Shaping a minibinder for a halobacterial PIN domain

How does a small protein hold on to a surface where acidic side chains lie among hydrophobic patches and exposed backbone? Charged and polar groups must give up some water to meet a partner, and nonpolar groups need a shape that fits. That is the problem posed by this site on a PIN domain-containing protein from Halobacteria.

The target sequence: MSRYTADGVAMARYLIDRLPPAVDELFERAEQGIDVIEAPTVTVSEAIWTTVNKKEIAGVTVDTTPNAVLRGLVNDGPVQIAPADEQDLAVAGSLIDHYTLHDALLIANHRVRGTEAVITKDEAFASEATVWR

The starting binder, with 88 residues: MSAAERRRRRFRRVVRAFEKLEKKGAVEVEVDPEGLSVRLRFPDGSEEYLDSSELFRRLRKGRFVKGLSLEEAVERVAEEVREERRRR

A model of the two together, with the target as the first chain:
Amino acid sequence: MSRYTADGVAMARYLIDRLPPAVDELFERAEQGIDVIEAPTVTVSEAIWTTVNKKEIAGVTVDTTPNAVLRGLVNDGPVQIAPADEQDLAVAGSLIDHYTLHDALLIANHRVRGTEAVITKDEAFASEATVWR
Amino acid sequence: MSAAERRRRRFRRVVRAFEKLEKKGAVEVEVDPEGLSVRLRFPDGSEEYLDSSELFRRLRKGRFVKGLSLEEAVERVAEEVREERRRR
Repeated sequence: MSRYTADGVAMARYLIDRLPPAVDELFERAEQGIDVIEAPTVTVSEAIWTTVNKKEIAGVTVDTTPNAVLRGLVNDGPVQIAPADEQDLAVAGSLIDHYTLHDALLIANHRVRGTEAVITKDEAFASEATVWR
Repeated sequence: MSAAERRRRRFRRVVRAFEKLEKKGAVEVEVDPEGLSVRLRFPDGSEEYLDSSELFRRLRKGRFVKGLSLEEAVERVAEEVREERRRR
């Protein structure tokens, strides 16, 4: 059983069926309970904001609500929320010179929880193990 | 609740929505509760098999791209697979 930390873009693309093949397989395995996809509250919030406010993601027009997004990711989907604690904040504090606050919190959660990789399209996370293919 | 238990619960909810569609005479639904799959049989005698992965993928499209209720999304899935078969 492998554990992964998802960013907001990955979760938004999951909902609209626009994931690259290897990431799509990870989400499918998590839905079946073979692997685990975690997300900190900051990236779940970003996924909600993006899907509700952008109206178009990866060439797809999106029509949804915040509650539908949360339910689709968590209740009816594979995402487990991994809330930040004081240790997350301490690790994030060491990262803010190099990353945005949101990215620092994402990386901190990944490190503190010891997940195998961050599911992210963003190549700026070169110091972390990442998955996007 | 485990991811597997959530998947079974989601599947049962989807099956109930298909059963409502079946009662309207649009489709006949055969359920495999162990394999989490459905077979849809249409009035023209054609049928389509959907495992839970493909079923949930199609439902997300209805729910999040088209803004549909679960019942509307299930009806859309039936129409989608029927239309795709006609094109084959």

Each design makes one change to the parent sequence, meaning the best binder so far. All structures and outcomes here come from computation, not from measurement.

1. If we make K61R, do we lose affinity? No, we are predicted to gain a great deal. In the binder's second helix, K61 has no lasting contact with the target, whereas arginine lies against the target's loop residue D17 and forms a salt bridge. Its longer reach and broad charged tip probably explain the gain. K61R joins the parent sequence.

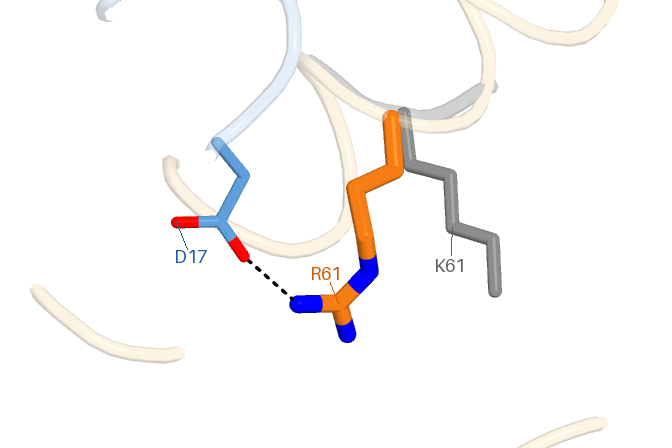
K61R near D17, with the old side chain in gray, the new one in orange and target residues in blue. Dashes in these pictures mark polar contacts in a single prediction; only those that persist from model to model count as bonds in the text.

2. If R60Y were made, would binding suffer? Yes, predicted binding would suffer badly. R60, also in the second helix, hydrogen-bonds to the side chain and backbone of the target's Y14, rests against Y14 and L15, and pairs with E31. The tyrosine version cannot be placed reliably on the target, so its contacts are unknown, but a neutral ring cannot supply that salt bridge. R60 stays.

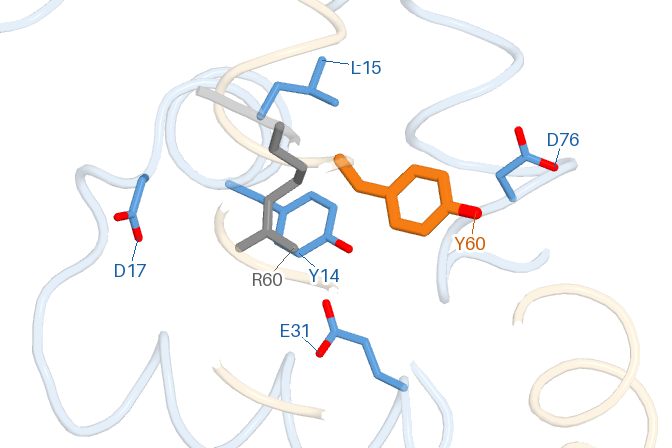
R60Y with target residues Y14, L15, D17, E31 and D76.

3. Might you tell me whether V65E makes this a weaker binder? Yes, weaker by prediction. V65, in the second helix, nestles against the target's I16 and V60, while glutamate keeps only V60. A charge is probably a poor match for this greasy patch, and we keep valine.

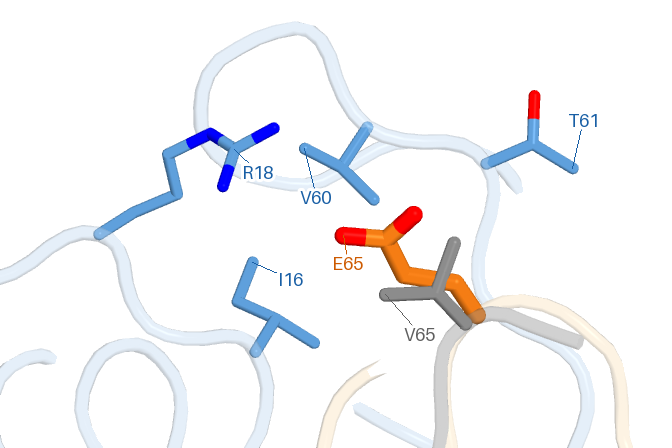
V65E with target residues I16, R18, V60 and T61.

4. If we make R10Y, do we lose affinity? No, computed affinity rises. In the first helix, R10 pairs with the target's E31, leans on D76 and hydrogen-bonds to its backbone. Tyrosine only leans on D76, but the binder's A3 now meets P78, and its R6 reaches N75 and the backbone of V74. The gain may come from the helix settling differently. R10Y is carried forward.

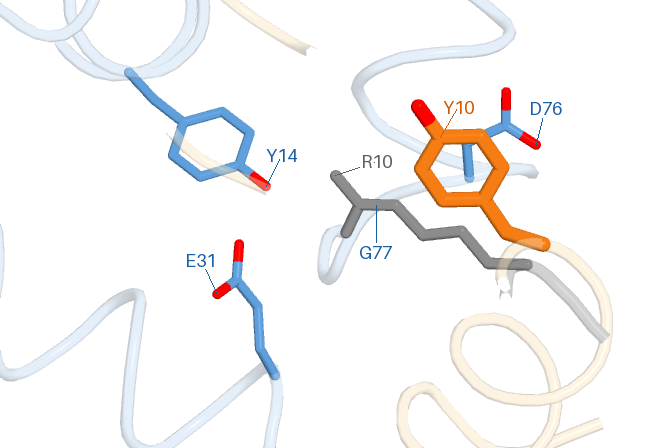
R10Y with target residues Y14, E31, D76 and G77.

5. If R6Y were made, would binding suffer? Yes, severely, in the prediction. From the first helix, R6 touches the target's N75 and hydrogen-bonds to the backbone of V74, G77 and V79. Tyrosine instead lies against E31, D76, G77 and P78, while the binder's A3 loses P78 and its R7 loses a salt bridge to E31. Ring contact seems a poor substitute for those hydrogen bonds, so R6 remains.

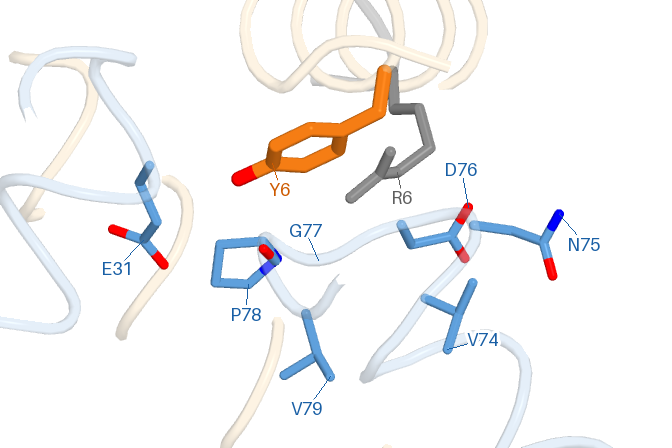
R6Y beside target residue E31 and the stretch from V74 to V79.

6. Could you tell me whether A4K weakens the binder? Not weaker, just about equivalent as modelled. A4, in the first helix, only grazes the target's E31 and Q32. Lysine rests on Q32 but forms no salt bridge, which may be why its charge adds little. The parent sequence is unchanged.

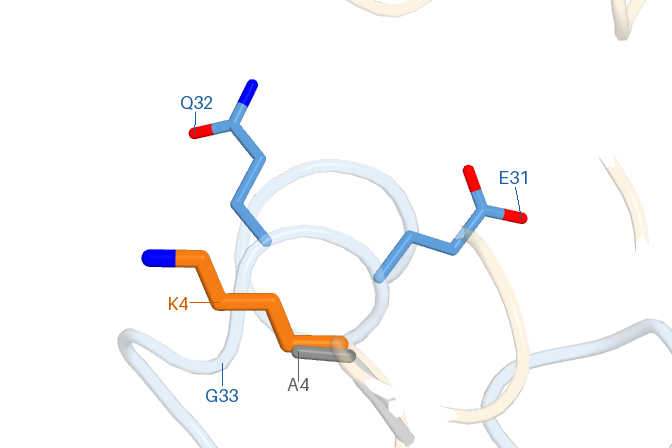
A4K with target residues E31, Q32 and G33.

7. If we make R6F, do we lose affinity? Yes, predicted affinity falls. Phenylalanine keeps arginine's contact with the target's N75 but has no donors for the backbone of V74, G77 and V79. Both rings tried here lose those bonds, which suggests that they matter, though it does not explain why tyrosine fares worse. We keep R6.

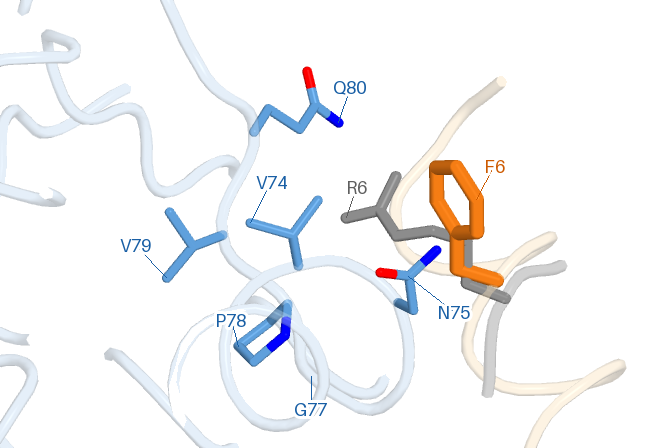
R6F with target residues V74, N75 and G77 through Q80.

8. If R13H were made, would binding suffer? No, it is expected to hold steady. R13, in the first helix, forms a salt bridge with the target's D76, and histidine makes no persistent contact. That bridge appears dispensable, but with nothing gained, the parent sequence keeps R13.

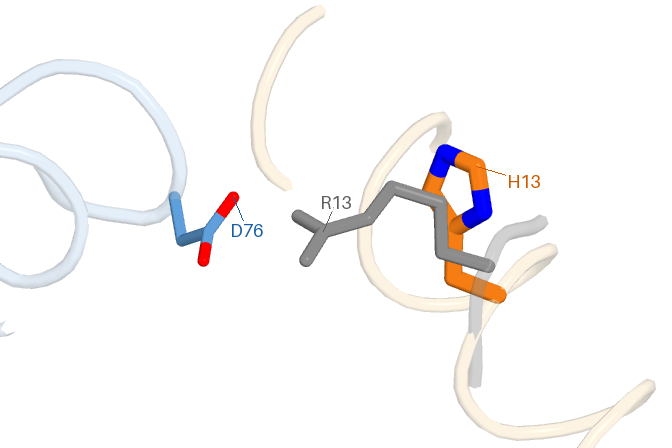
R13H near target residue D76.

9. I wonder, does R60Q make this a weaker binder? Yes, a far weaker one by prediction. Glutamine only brushes the target's Y14 and L15, losing arginine's hydrogen bonds to Y14 and its salt bridge to E31. Polarity alone is evidently not enough, and the position seems to need arginine's combination of reach, charge and donors. R60 is retained.

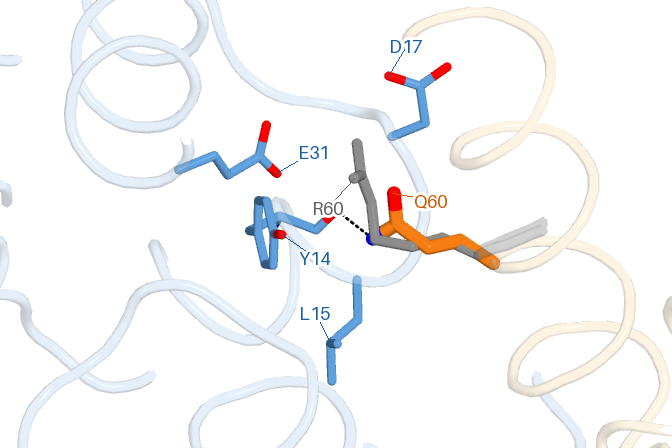
R60Q with target residues Y14, L15, D17 and E31.

10. If we make R13L, do we lose affinity? Yes, computed affinity drops. Leucine gives up the salt bridge to the target's D76 and finds no other regular partner. Histidine loses the same bridge at no evident cost, so the contacts do not explain this result, although the position may prefer a polar residue. R13 stays.

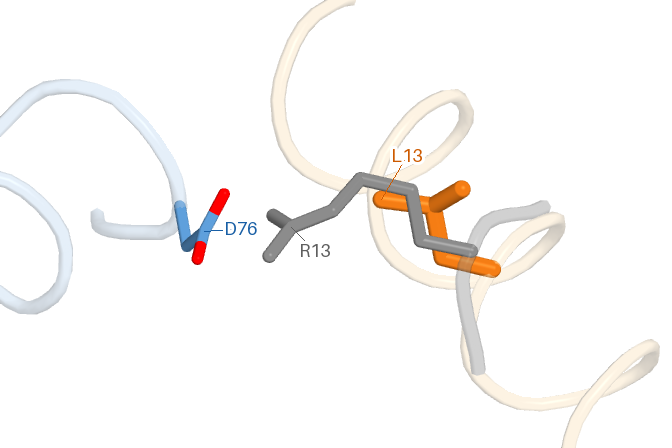
R13L near target residue D76.

11. If Y10W were made, would binding suffer? Yes, modelled binding would suffer greatly. Both rings sit against the target's D76, but with tryptophan the binder's R63 loses its salt bridge to that residue. The larger ring may crowd the area, though the contacts hardly account for so large a fall. We keep Y10.

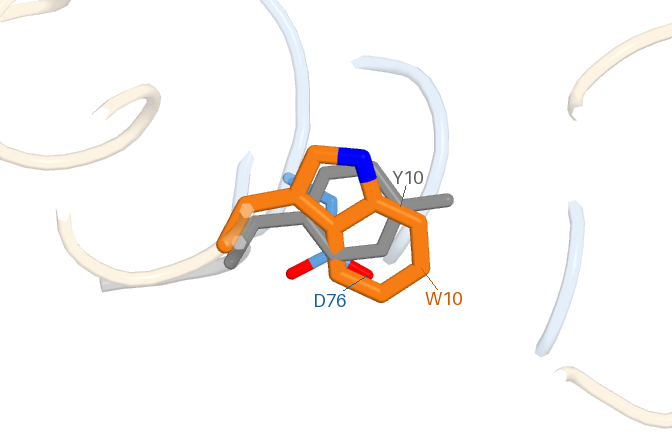
Y10W beside target residue D76.

12. Might you tell me whether R63K weakens the binder? Not weaker, roughly equivalent in the prediction. R63, in the second helix, pairs with the target's D76 but also sits near its positively charged R71. Lysine just skims D63 and D76, so the lost attraction may be offset by less repulsion. The parent sequence keeps R63.

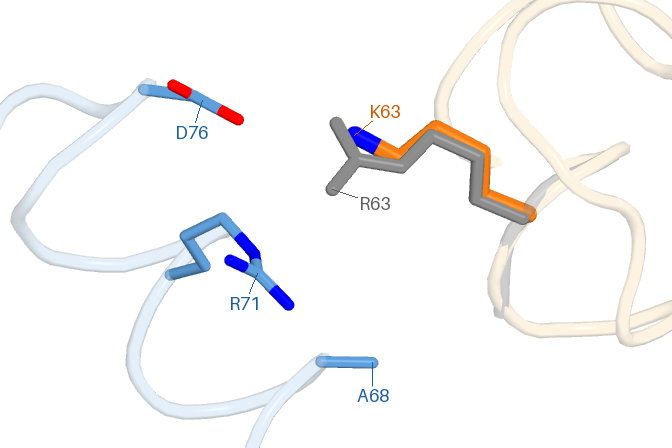
R63K with target residues A68, R71 and D76.

13. If we make F64L, do we lose affinity? No, predicted affinity is kept. F64, in the second helix, covers the target's L15, A68 and G72. Leucine meets I16 instead and preserves the backbone hydrogen bond to D63. Nearby, the binder's V65 loses its hydrophobic contacts while R60 and R63 gain contacts, so the rearrangement seems to balance out. F64 remains.

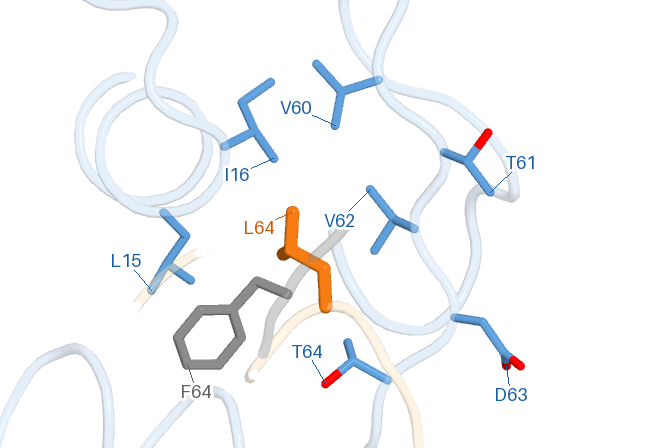
F64L with target residues L15, I16 and V60 through T64.

14. If A3E were made, would binding suffer? Yes, expected binding would fall sharply. A3, early in the first helix, touches the target's P78. Glutamate keeps that contact and adds G33, but the binder's R6 loses its backbone bonds to G77 and V79. An acid near this acidic surface may unsettle the helix or draw R6 away. We keep alanine.

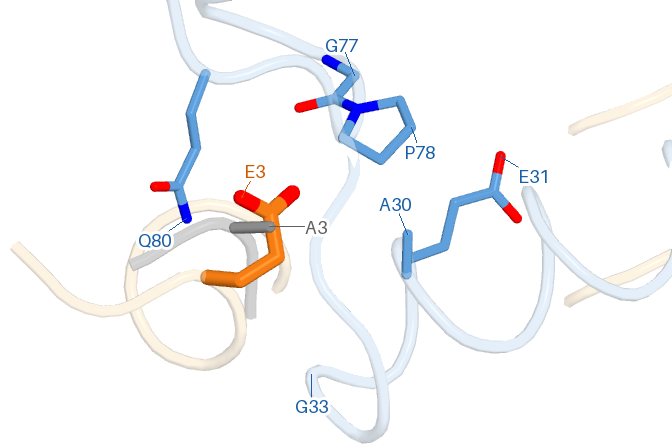
A3E with target residues A30, E31, G33, G77, P78 and Q80.

15. Could you tell me whether R7M makes this a weaker binder? Not weaker, but predicted to be stronger. R7, in the first helix, forms a salt bridge with the target's E31. Methionine gives up the charge yet spreads across E31, D76 and G77, while the binder's S53 and R57 gain contacts with E28. A flexible nonpolar chain may simply fit here better. R7M enters the parent sequence.

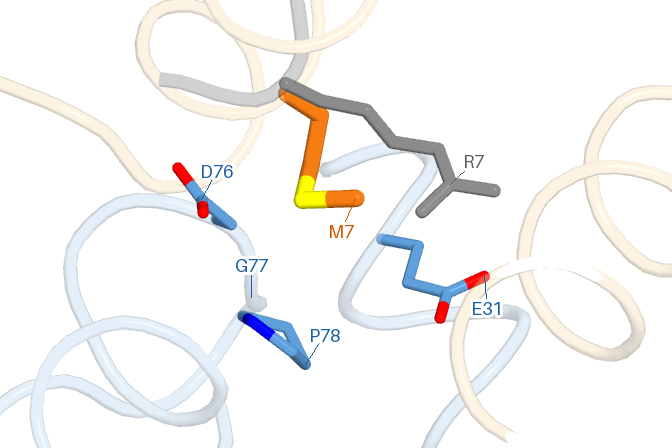
R7M with target residues E31, D76, G77 and P78.

16. If we make R61Q, do we lose affinity? Yes, modelled affinity falls. Arginine's salt bridge with the target's D17 disappears, and glutamine only grazes I16. Since the original lysine also fails to hold D17, both charge and reach seem to count. R61 stays.

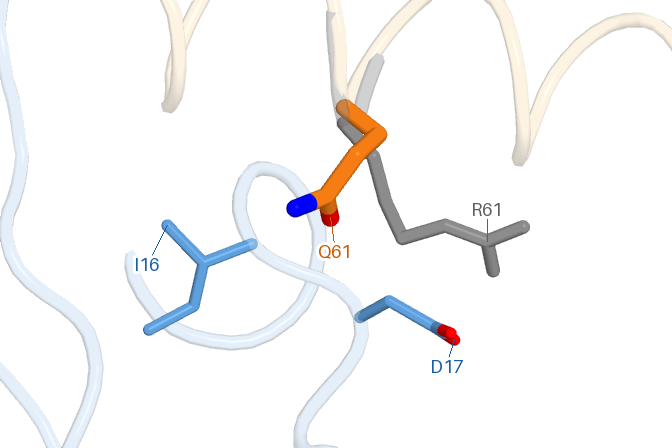
R61Q with target residues I16 and D17.

17. If A3V were made, would binding suffer? No, by prediction it would hold steady. Valine keeps alanine's contact with the target's P78 and adds Q80. There seems to be room for a slightly larger neutral group, but little reward, so A3 remains.

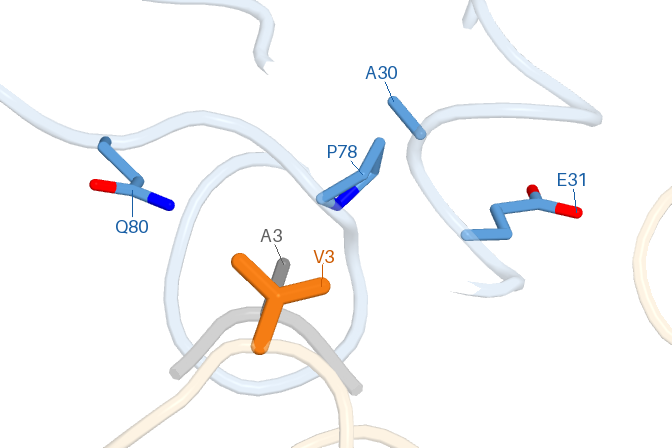
A3V with target residues A30, E31, P78 and Q80.

18. I wonder, does R63L weaken the binder? Not weaker, about equivalent as computed. Leucine drops the salt bridge to the target's D76 and makes only glancing contact with D63 and T64. As with lysine, the bridge appears expendable. The parent sequence stays as it is.

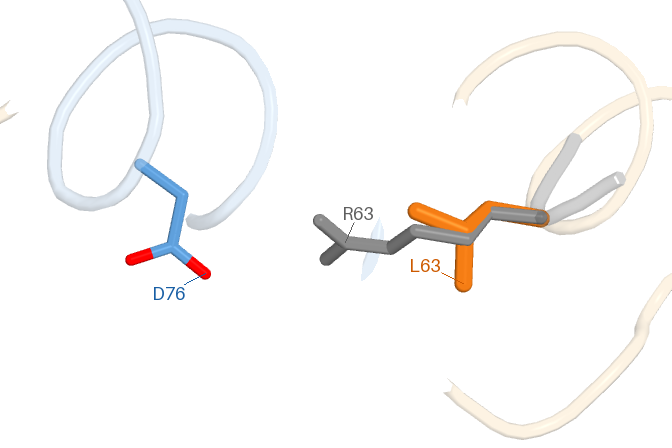
R63L near target residue D76.

The best binder overall is design 15, which carries K61R, R10Y and R7M. It is predicted to bind far better than the start, with a confidently modelled interface.

Its sequence: MSAAERMRRYFRRVVRAFEKLEKKGAVEVEVDPEGLSVRLRFPDGSEEYLDSSELFRRLRRGRFVKGLSLEEAVERVAEEVREERRRR

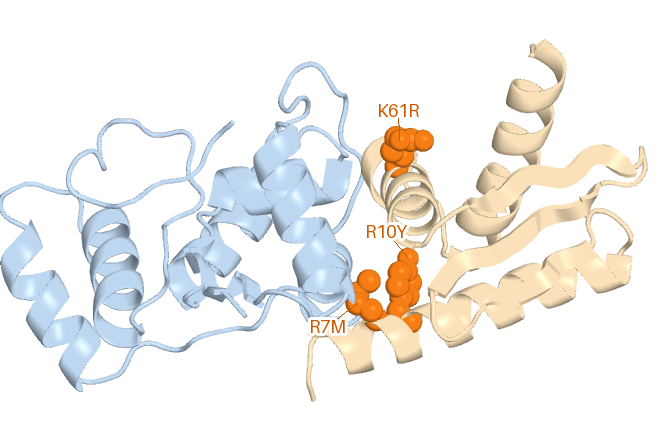
The final complex, with the target in pale blue, the binder in pale orange and the changed side chains as orange spheres.

So what does this target want? The predictions favor arginine at binder position 60 to engage the target's Y14 and E31, at 61 to pair with D17, and at 6 to bond to the backbone around V74 to V79. The binder's R57 also pairs with D17, D24 and E28, though no change tests it.

Positive charge is not favored everywhere. Methionine at binder position 7 and tyrosine at 10 both improve on arginine, lying against the target's D76 loop. Position 65 suits a hydrophobic side chain, 64 accepts phenylalanine or leucine, and 3 suits a small neutral one. Positions 4 and 63 tolerate the changes tried, and 13 accepts arginine or histidine.

The predictions argue against glutamate at binder positions 3 and 65, aromatic rings at 6 and 60, glutamine at 60 and 61, tryptophan at 10 and leucine at 13.